# Designing a minibinder against bacterial adenylate kinase

A leucine in a loop of bacterial adenylate kinase lies against two methionines of a 68-residue minibinder, the starting point for these designs. All structures and binding effects here are computed, not measured in a laboratory.

Target sequence: MKFVFLGPPGAGKGTQAARMAVRFNVQHASTGDMFRKAAAAGSELGRTVKDYLDSGRLVPDELTSRVVEELVLDAGDGYILDGYPRTLGQAEALAANLERRGLRLDGVVYFDLSDQEAVRRLTGRLVCSGCGRNYHREFMPPKATDVCDDCGAALRVRSDSAEDVVRQRLAVYHEMTEPLVRYYRDRGLLENVDASAAPDDVERATGALLERLARSEGDR

Starting binder: DDDDDDSPAARRRRRAQRKLQRVQDKMIEASGNEDVQYDAEFYDDLDDLLADPSTRRTALMMEYFYPD

The two are predicted to dock like this:
């Protein structure tokens, strides 16, 4: 079972990737975890990755693709890729690598969420000024308005600036992901999941989708 | 040792790089790990990076490349 998960910020993609990886006994290949592991290695690749991370610089596409190859693709097991590919160049590198191995993705799952819903989810976040505990006005509210349940300190929100930030995040997401979604759609790999549903419903829909796609590949 | 260590511009660049590093480190820690949550210090650093034109694009791209 070889899957890619895509979705805008606020879609809950990472949570679903972790749940499906456990359910189907495959690797949840998150980009941050892979970079952390690569940076800890004593190889030339690991040292190069570490230099980027220690300087607060983005890891270039070619290097990212080499990390994914070494830590995920070379293992020969099933996986859910979460955070890779994120560019057309990375998607093309992944496709070329799999083709050389006589393998293919079983699917690319797109967690579909409107901008309006993403804004609502991401702008309702609160954090305790005293202890750092996180809340959400709608999804995980404090017992008393704007007061931390644990320590009683004021909760803070980044209202207008936070929404403006969230909209910039969504703008970058759409700019960067549009060619990637088109690439996978054109190859018949793209499958949609409605991420606006309740989390348990999203989980059931995602699980059923992965079972169907894996059964079709297994028949080959 | 960088000869720019004492200049005001070099000090601003180093502070910006430390914020970028802290934000990236936390995003990497949280990636693929539901139990790790962002705290108030992370959001302060992120806000500062997004307000500063010299770091804004990099901070937005970090959010894109690291799973939420």
């Amino acid at each position: 079972m070889k899957f890619v998960f895509l979705g805008p910020p606020g879609a809950g993609k990472g949570t679903q990737a972790a749940r499906m990886a456990v359910r189907f006994n495959v690797q949840h290949a998150s980009t941050g975890d892979m970079f952390r592991k690569a940076a800890a290695a004593g190889s030339e690749l690991g040292r190069t990755v570490k230099d980027y991370l220690d300087s607060g610089r983005l890891v270039p596409d070619e290097l990212t693709s080499r990390v994914v190859e070494e830590l995920v693709l070379d293992a020969g097991d099933g996986y859910i890729l979460d955070g890779y590919p994120r560019t057309l160049g990375q998607a093309e590198a992944l496709a070329a690598n799999l083709e050389r191995r006589g393998l293919r993705l079983d699917g690319v799952v797109y967690f579909d969420l409107s901008d309006q819903e993403a804004v609502r989810r991401l702008t309702g976040r609160l954090v305790c000024s005293g202890c750092g505990r996180n809340y959400h006005r709608e999804f995980m509210p404090p017992k008393a308005t704007d007061v931390c349940d644990d320590c009683g300190a004021a909760l803070r929100v980044r209202s207008d600036s936070a929404e403006d930030v969230v909209r910039q995040r969504l703008a970058v997401y759409h700019e960067m992901t549009e060619p990637l979604v088109r690439y996978y759609r054109d190859r018949g790999l793209l499958e949609n999941v409605d991420a606006s549903a309740a989390p348990d419903d999203v989980e059931r829909a995602t699980g059923a989708l992965l079972e169907r796609l894996a059964r079709s590949e297994g028949d080959r | 040792d960088d000869d720019d260590d004492d200049s005001p511009a070099a000090r601003r660049r180093r502070r910006a790089q430390r914020k970028l590093q802290r934000v990236q480190d936390k995003m990497i820690e949280a990636s693929g790990n539901e139990d790790v949550q962002y705290d108030a210090e992370f959001y302060d650093d992120l806000d500062d990076l997004l307000a500063d034109p010299s770091t804004r694009r990099t901070a937005l791209m970090m959010e894109y490349f690291y799973p939420d």

Every substitution is in the binder, and each design is compared with its parent sequence, the best one so far.

## L50Y + R56H

Might L50Y + R56H be expected to bind more poorly? Yes, far more poorly. Binder L50 (helix 2) and R56 (helix 3) only graze target V165 and Q168. Rings may fit badly here, but the variant has no reliable pose to check.

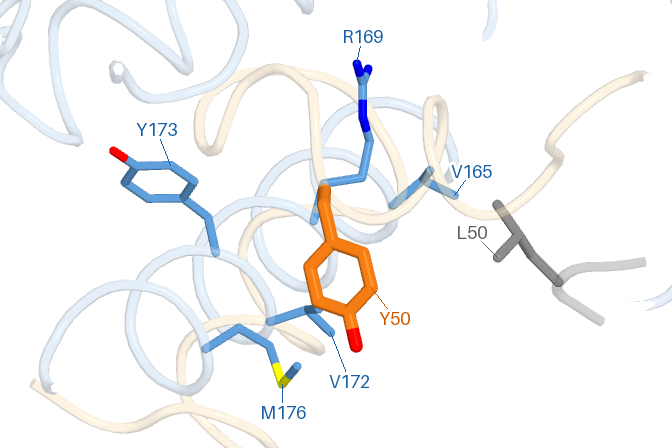
L50Y overlaid on the parent pose near target V165 and R169, with the old side chain gray, the new one orange and target residues blue. Only one of the repeated predictions is pictured each time, with dashes for its possible hydrogen bonds; the discussion ignores those that don't recur across predictions.

## Q37N + M62Y

Does Q37N + M62Y give the target a stronger predicted partner? No, a much weaker one, with no convincing pose. The binder's loop residue Q37 skims target N134, while M62 in helix 3 rests on target L58. A rigid tyrosine may not replace that flexible methionine.

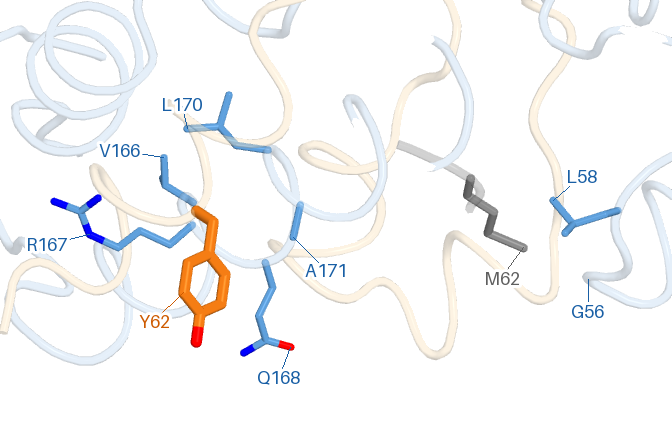
M62Y overlaid on the parent pose near target G56 and L58.

## I28N + G32Q

Suppose someone swapped in I28N + G32Q. Would predicted binding get an upgrade? No, a large downgrade, and the pose becomes uncertain. Binder I28 in helix 1 sits against target G32, R36 and L53, which may suit polar asparagine poorly. The binder's own G32 hardly meets the target, but losing glycine could strain its loop.

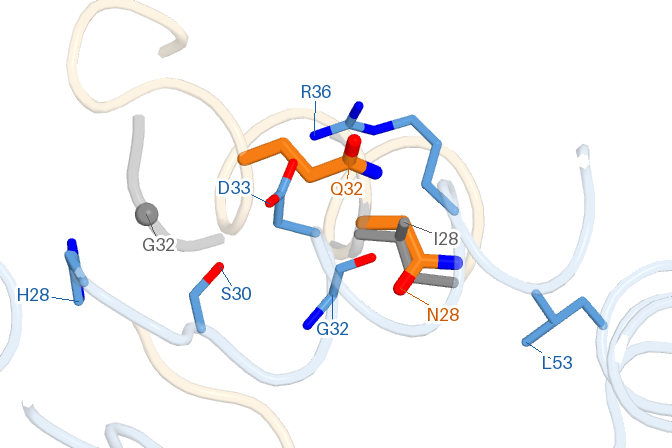
I28N and G32Q overlaid on the parent pose near target S30, R36 and L53.

## R56F + M62Q

Does R56F + M62Q strengthen or weaken the modelled complex? It weakens it greatly, leaving no dependable pose. Binder R56 only brushes target Q168, so losing methionine's hydrophobic contact with target L58 is a plausible cause, though neither substitution is tested alone.

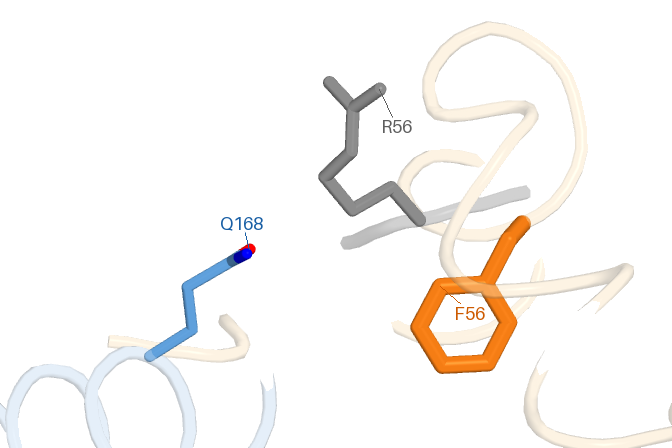
R56F overlaid on the parent pose beside target Q168.

## P67G

Could P67G cost the binder some of its predicted grip? No, the grip tightens, and P67G joins the parent sequence. Near the binder's C-terminus, proline lies against target G83, whereas glycine makes no lasting contact. Its flexibility may let neighbours settle: binder Y64 gains a hydrogen bond to target T177, and binder Y66 reaches target L58 and the V59 backbone.

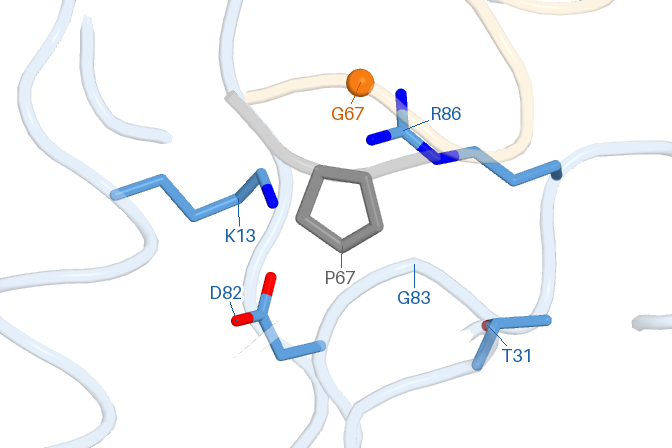
P67G near target T31, G83 and R86.

## T58Q

Is T58Q predicted to be a stronger binder? No, it should bind about as well, and it is not kept. In helix 3, threonine has no stable contact, while the longer glutamine hydrogen-bonds to the target G56 backbone. Binder Q24 shifts its packing from target L53 to G56, perhaps offsetting the gain.

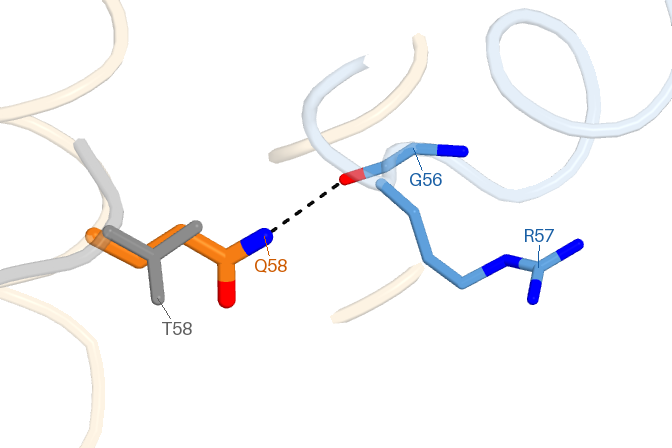
T58Q beside target G56 and R57.

## Q17H + E29Q + M62E

Might Q17H + E29Q + M62E be expected to bind more poorly? Yes, much poorer binding is expected, with no trustworthy pose. In the parent's helix 1, Q17 and E29 hydrogen-bond with target S55 and R36. M62E offers a charge to hydrophobic target L58. Every M62 replacement so far has fared badly, though always alongside other substitutions.

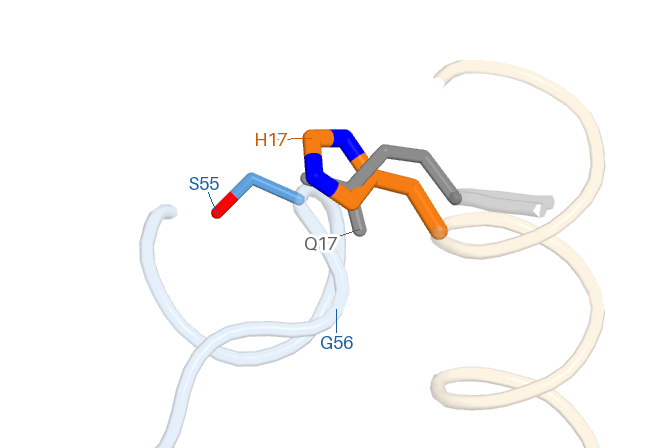
Q17H overlaid on the parent pose near target S55 and G56.

## R57K + L60F

Does R57K + L60F give the target a stronger predicted partner? No, a weaker one. In helix 3, phenylalanine keeps leucine's contacts with target Q168, R169 and V172. Lysine, shorter than arginine, loses the salt bridge to target E175, which may explain the decline.

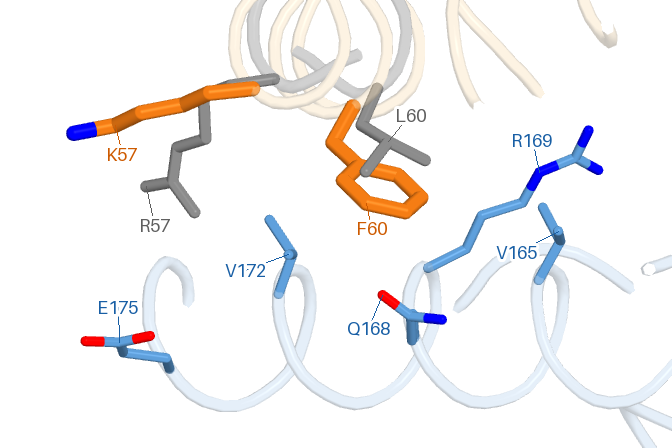
R57K and L60F near target Q168, R169, V172 and E175.

## Q21E + Q24H + R56V

Suppose someone swapped in Q21E + Q24H + R56V. Would that be a predicted upgrade? No, a steep downgrade, without a credible pose. Binder Q21 lies against target D54, which could repel glutamate. Histidine may not match binder Q24's hold on target L53 and the R57 backbone, and valine replaces only a glancing contact with target Q168.

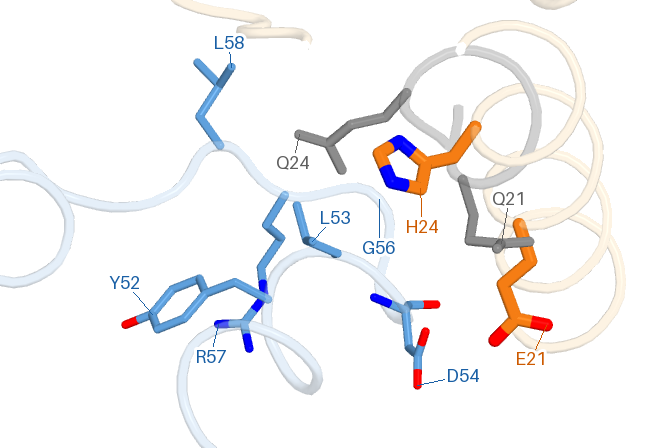
Q21E and Q24H overlaid on the parent pose near target L53, D54 and R57.

## Q37H + Y43W

Does Q37H + Y43W strengthen or weaken the modelled complex? It strengthens it, and both substitutions carry forward. Neither old side chain holds the target steadily in this parent. Histidine merely skims target G132 and R133, but tryptophan in helix 2 spreads across target V127, R158, S159 and D160, and its backbone hydrogen-bonds to S159. The larger ring is the likelier contributor.

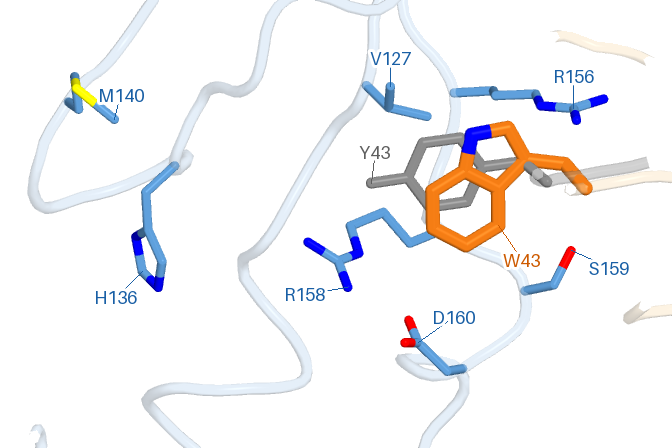
Y43W near target V127, R158, S159 and D160.

## Q21S

Could Q21S cost the binder some of its predicted grip? No, the grip stays about as before, and the parent stands. Serine keeps glutamine's contact with target D54 and adds hydrogen bonds to the target backbone at L53 and D54. These may simply replace bonds to water.

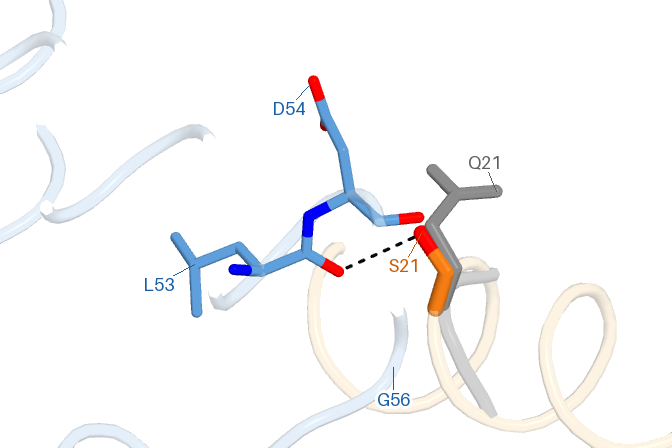
Q21S beside target L53 and D54.

## Q24K

Is Q24K predicted to be a stronger binder? No, a far weaker one. Lysine keeps glutamine's contacts with target L53 and R57 and adds backbone bonds to target Y52 and L53. However, binder L20, I28 and W43 lose packing on target G56, F35 and S159, respectively. Burying a charge may be costly, but the contacts hardly explain so large a drop.

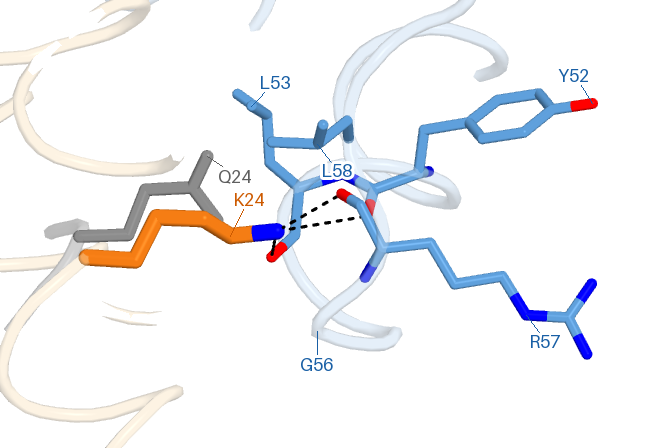
Q24K near target Y52, L53 and R57.

## W43Y + F65M

Might W43Y + F65M be expected to bind more poorly? Yes, poorer binding is expected. Tyrosine holds only target R158, giving up tryptophan's contacts with V127, S159 and D160. Methionine in helix 3 keeps phenylalanine's partners, target L58, R86 and T87, though perhaps less snugly. Either substitution could be responsible.

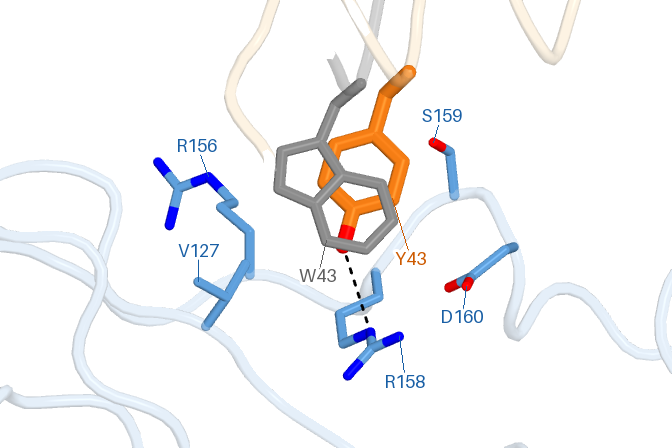
W43Y near target V127, R158 and D160.

## Y38P + D47E + E63L

Does Y38P + D47E + E63L give the target a stronger predicted partner? Yes, and this becomes the parent sequence. Proline in the binder's loop grazes target G132, as tyrosine did. In helix 2, the longer E47 trades a hydrogen bond with target S159 for a salt bridge with R156. In helix 3, L63 gives up a salt bridge to target R169 but packs against it and D160, without glutamate's like charge beside D160. Relieved repulsion and the new bridge may both help.

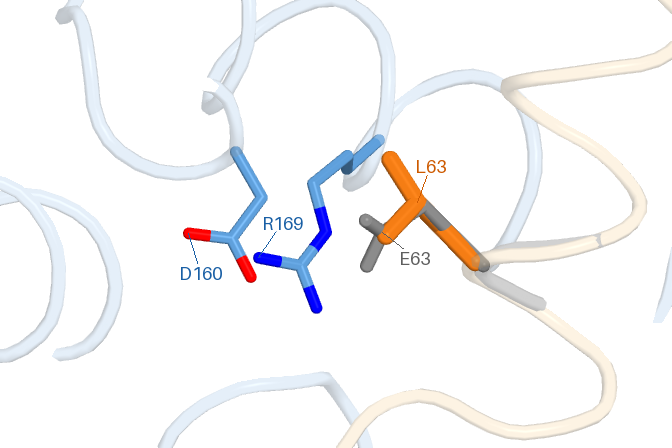
E63L beside target D160 and R169.

## I28Q + E47K

Suppose someone swapped in I28Q + E47K. Would predicted binding get an upgrade? No, a large downgrade. Glutamine keeps isoleucine's contacts with target F35 and L53 but loses G32 and R36. Lysine cannot pair with the positive target R156 and only brushes S159. Both losses probably matter.

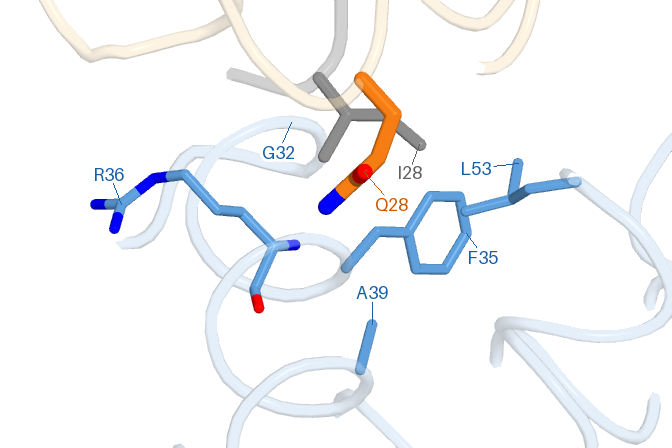
I28Q near target G32, F35, R36 and L53.

## L46Y + Y66A

Does L46Y + Y66A strengthen or weaken the modelled complex? It weakens it sharply. In helix 2, tyrosine keeps leucine's contact with target D160 but loses S159. In helix 3, alanine leaves target G32 and F35 without the ring that lay against them, a likely cost.

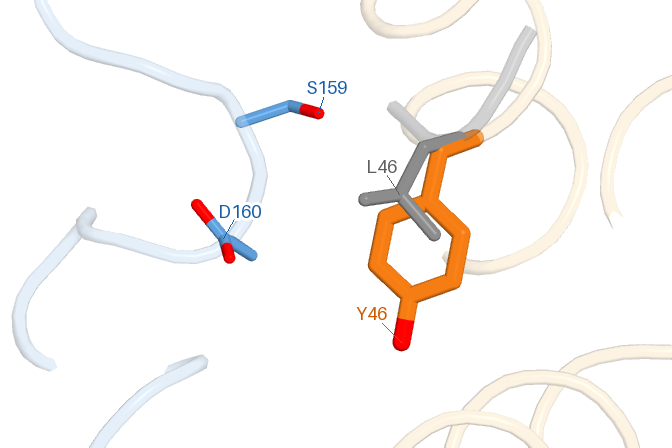
L46Y beside target S159 and D160.

## S31N + W43Y

Could S31N + W43Y cost the binder some of its predicted grip? No, it stays much as before, and the parent is retained. Where the binder's loop serine made only light contact, asparagine hydrogen-bonds with target G32 and R36. Tyrosine loses target D160 but this time keeps V127, R158 and the backbone bond to S159. Either asparagine compensates, or tyrosine suffices in this setting.

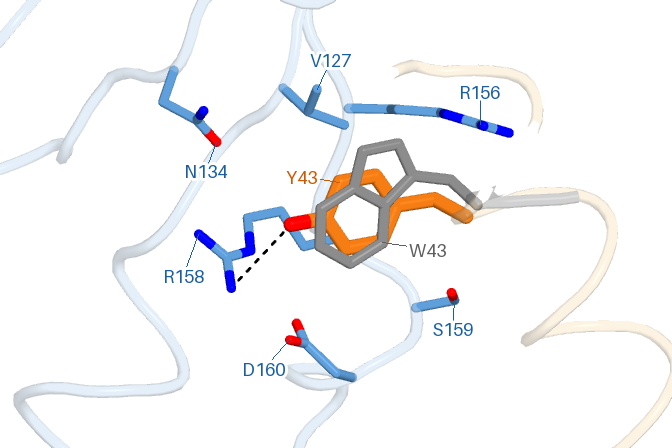
W43Y near target V127, R158 and S159.

## R56E + L60P + F65Y

Is R56E + L60P + F65Y predicted to be a stronger binder? No, a weaker one. Glutamate loses arginine's faint contact with target Q168, while tyrosine keeps target L58 and R86 and adds T87. Proline retains Q168 but loses leucine's hold on target R169 and V172, and it may distort helix 3.

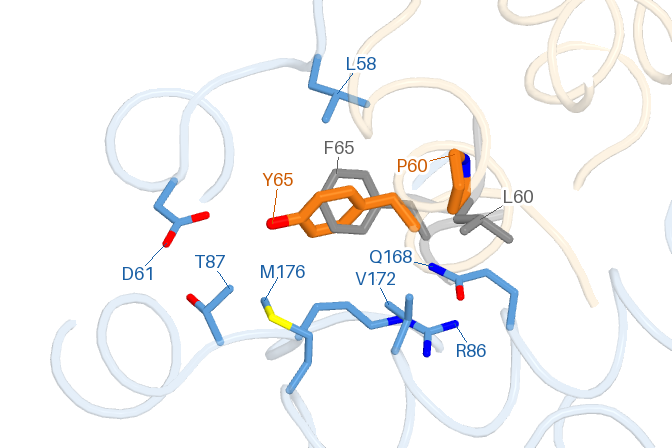
L60P and F65Y near target L58, R86, Q168 and V172.

## What the target wants from a binder

The best design carries Q37H + Y38P + Y43W + D47E + E63L + P67G. It is predicted to bind far better than the start, with a confidently modelled interface.

Final binder: DDDDDDSPAARRRRRAQRKLQRVQDKMIEASGNEDVHPDAEFWDDLEDLLADPSTRRTALMMLYFYGD

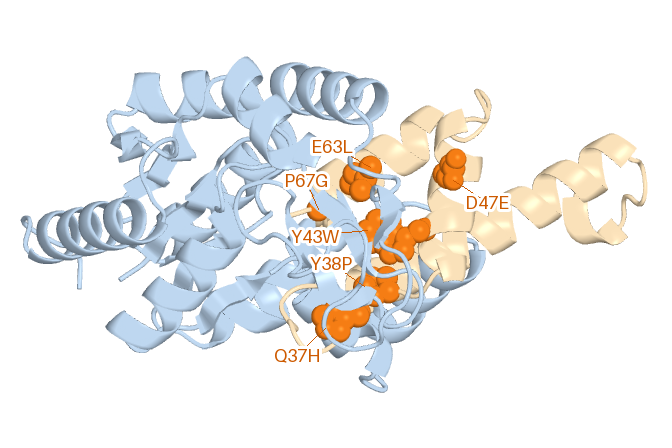
The final complex, with the target pale blue, the binder pale orange and side chains that differ from the start as orange spheres.

Most substitutions come in groups, so individual preferences are largely inferred. In helix 1, the predictions favor neutral Q24 against target L53 and hydrophobic I28 against target F35 and L53. Binder position 21 accepts glutamine or serine.

In helix 2, they favor a large ring at position 43 over target V127 and R158, with tryptophan the safer choice. Binder L46 covers target S159 and D160, while acidic D44 and E47 pair with target R156.

In helix 3, they favor R57 for target E175, L60 for target V172, and uncharged L63 beside target D160. Binder M61, M62 and F65 gather around target L58, Y64 lies on target R86 and Y173, and Y66 meets target F35. Flexible G67 follows, and binder D68 pairs with target R125.

The predictions argue against lysine at binder position 24 and, less directly, against polar residues at 28 or 62, positive charge at 47, proline at 60 and loss of the ring at 66. Extra hydrogen bonds alone do not ensure better predicted binding.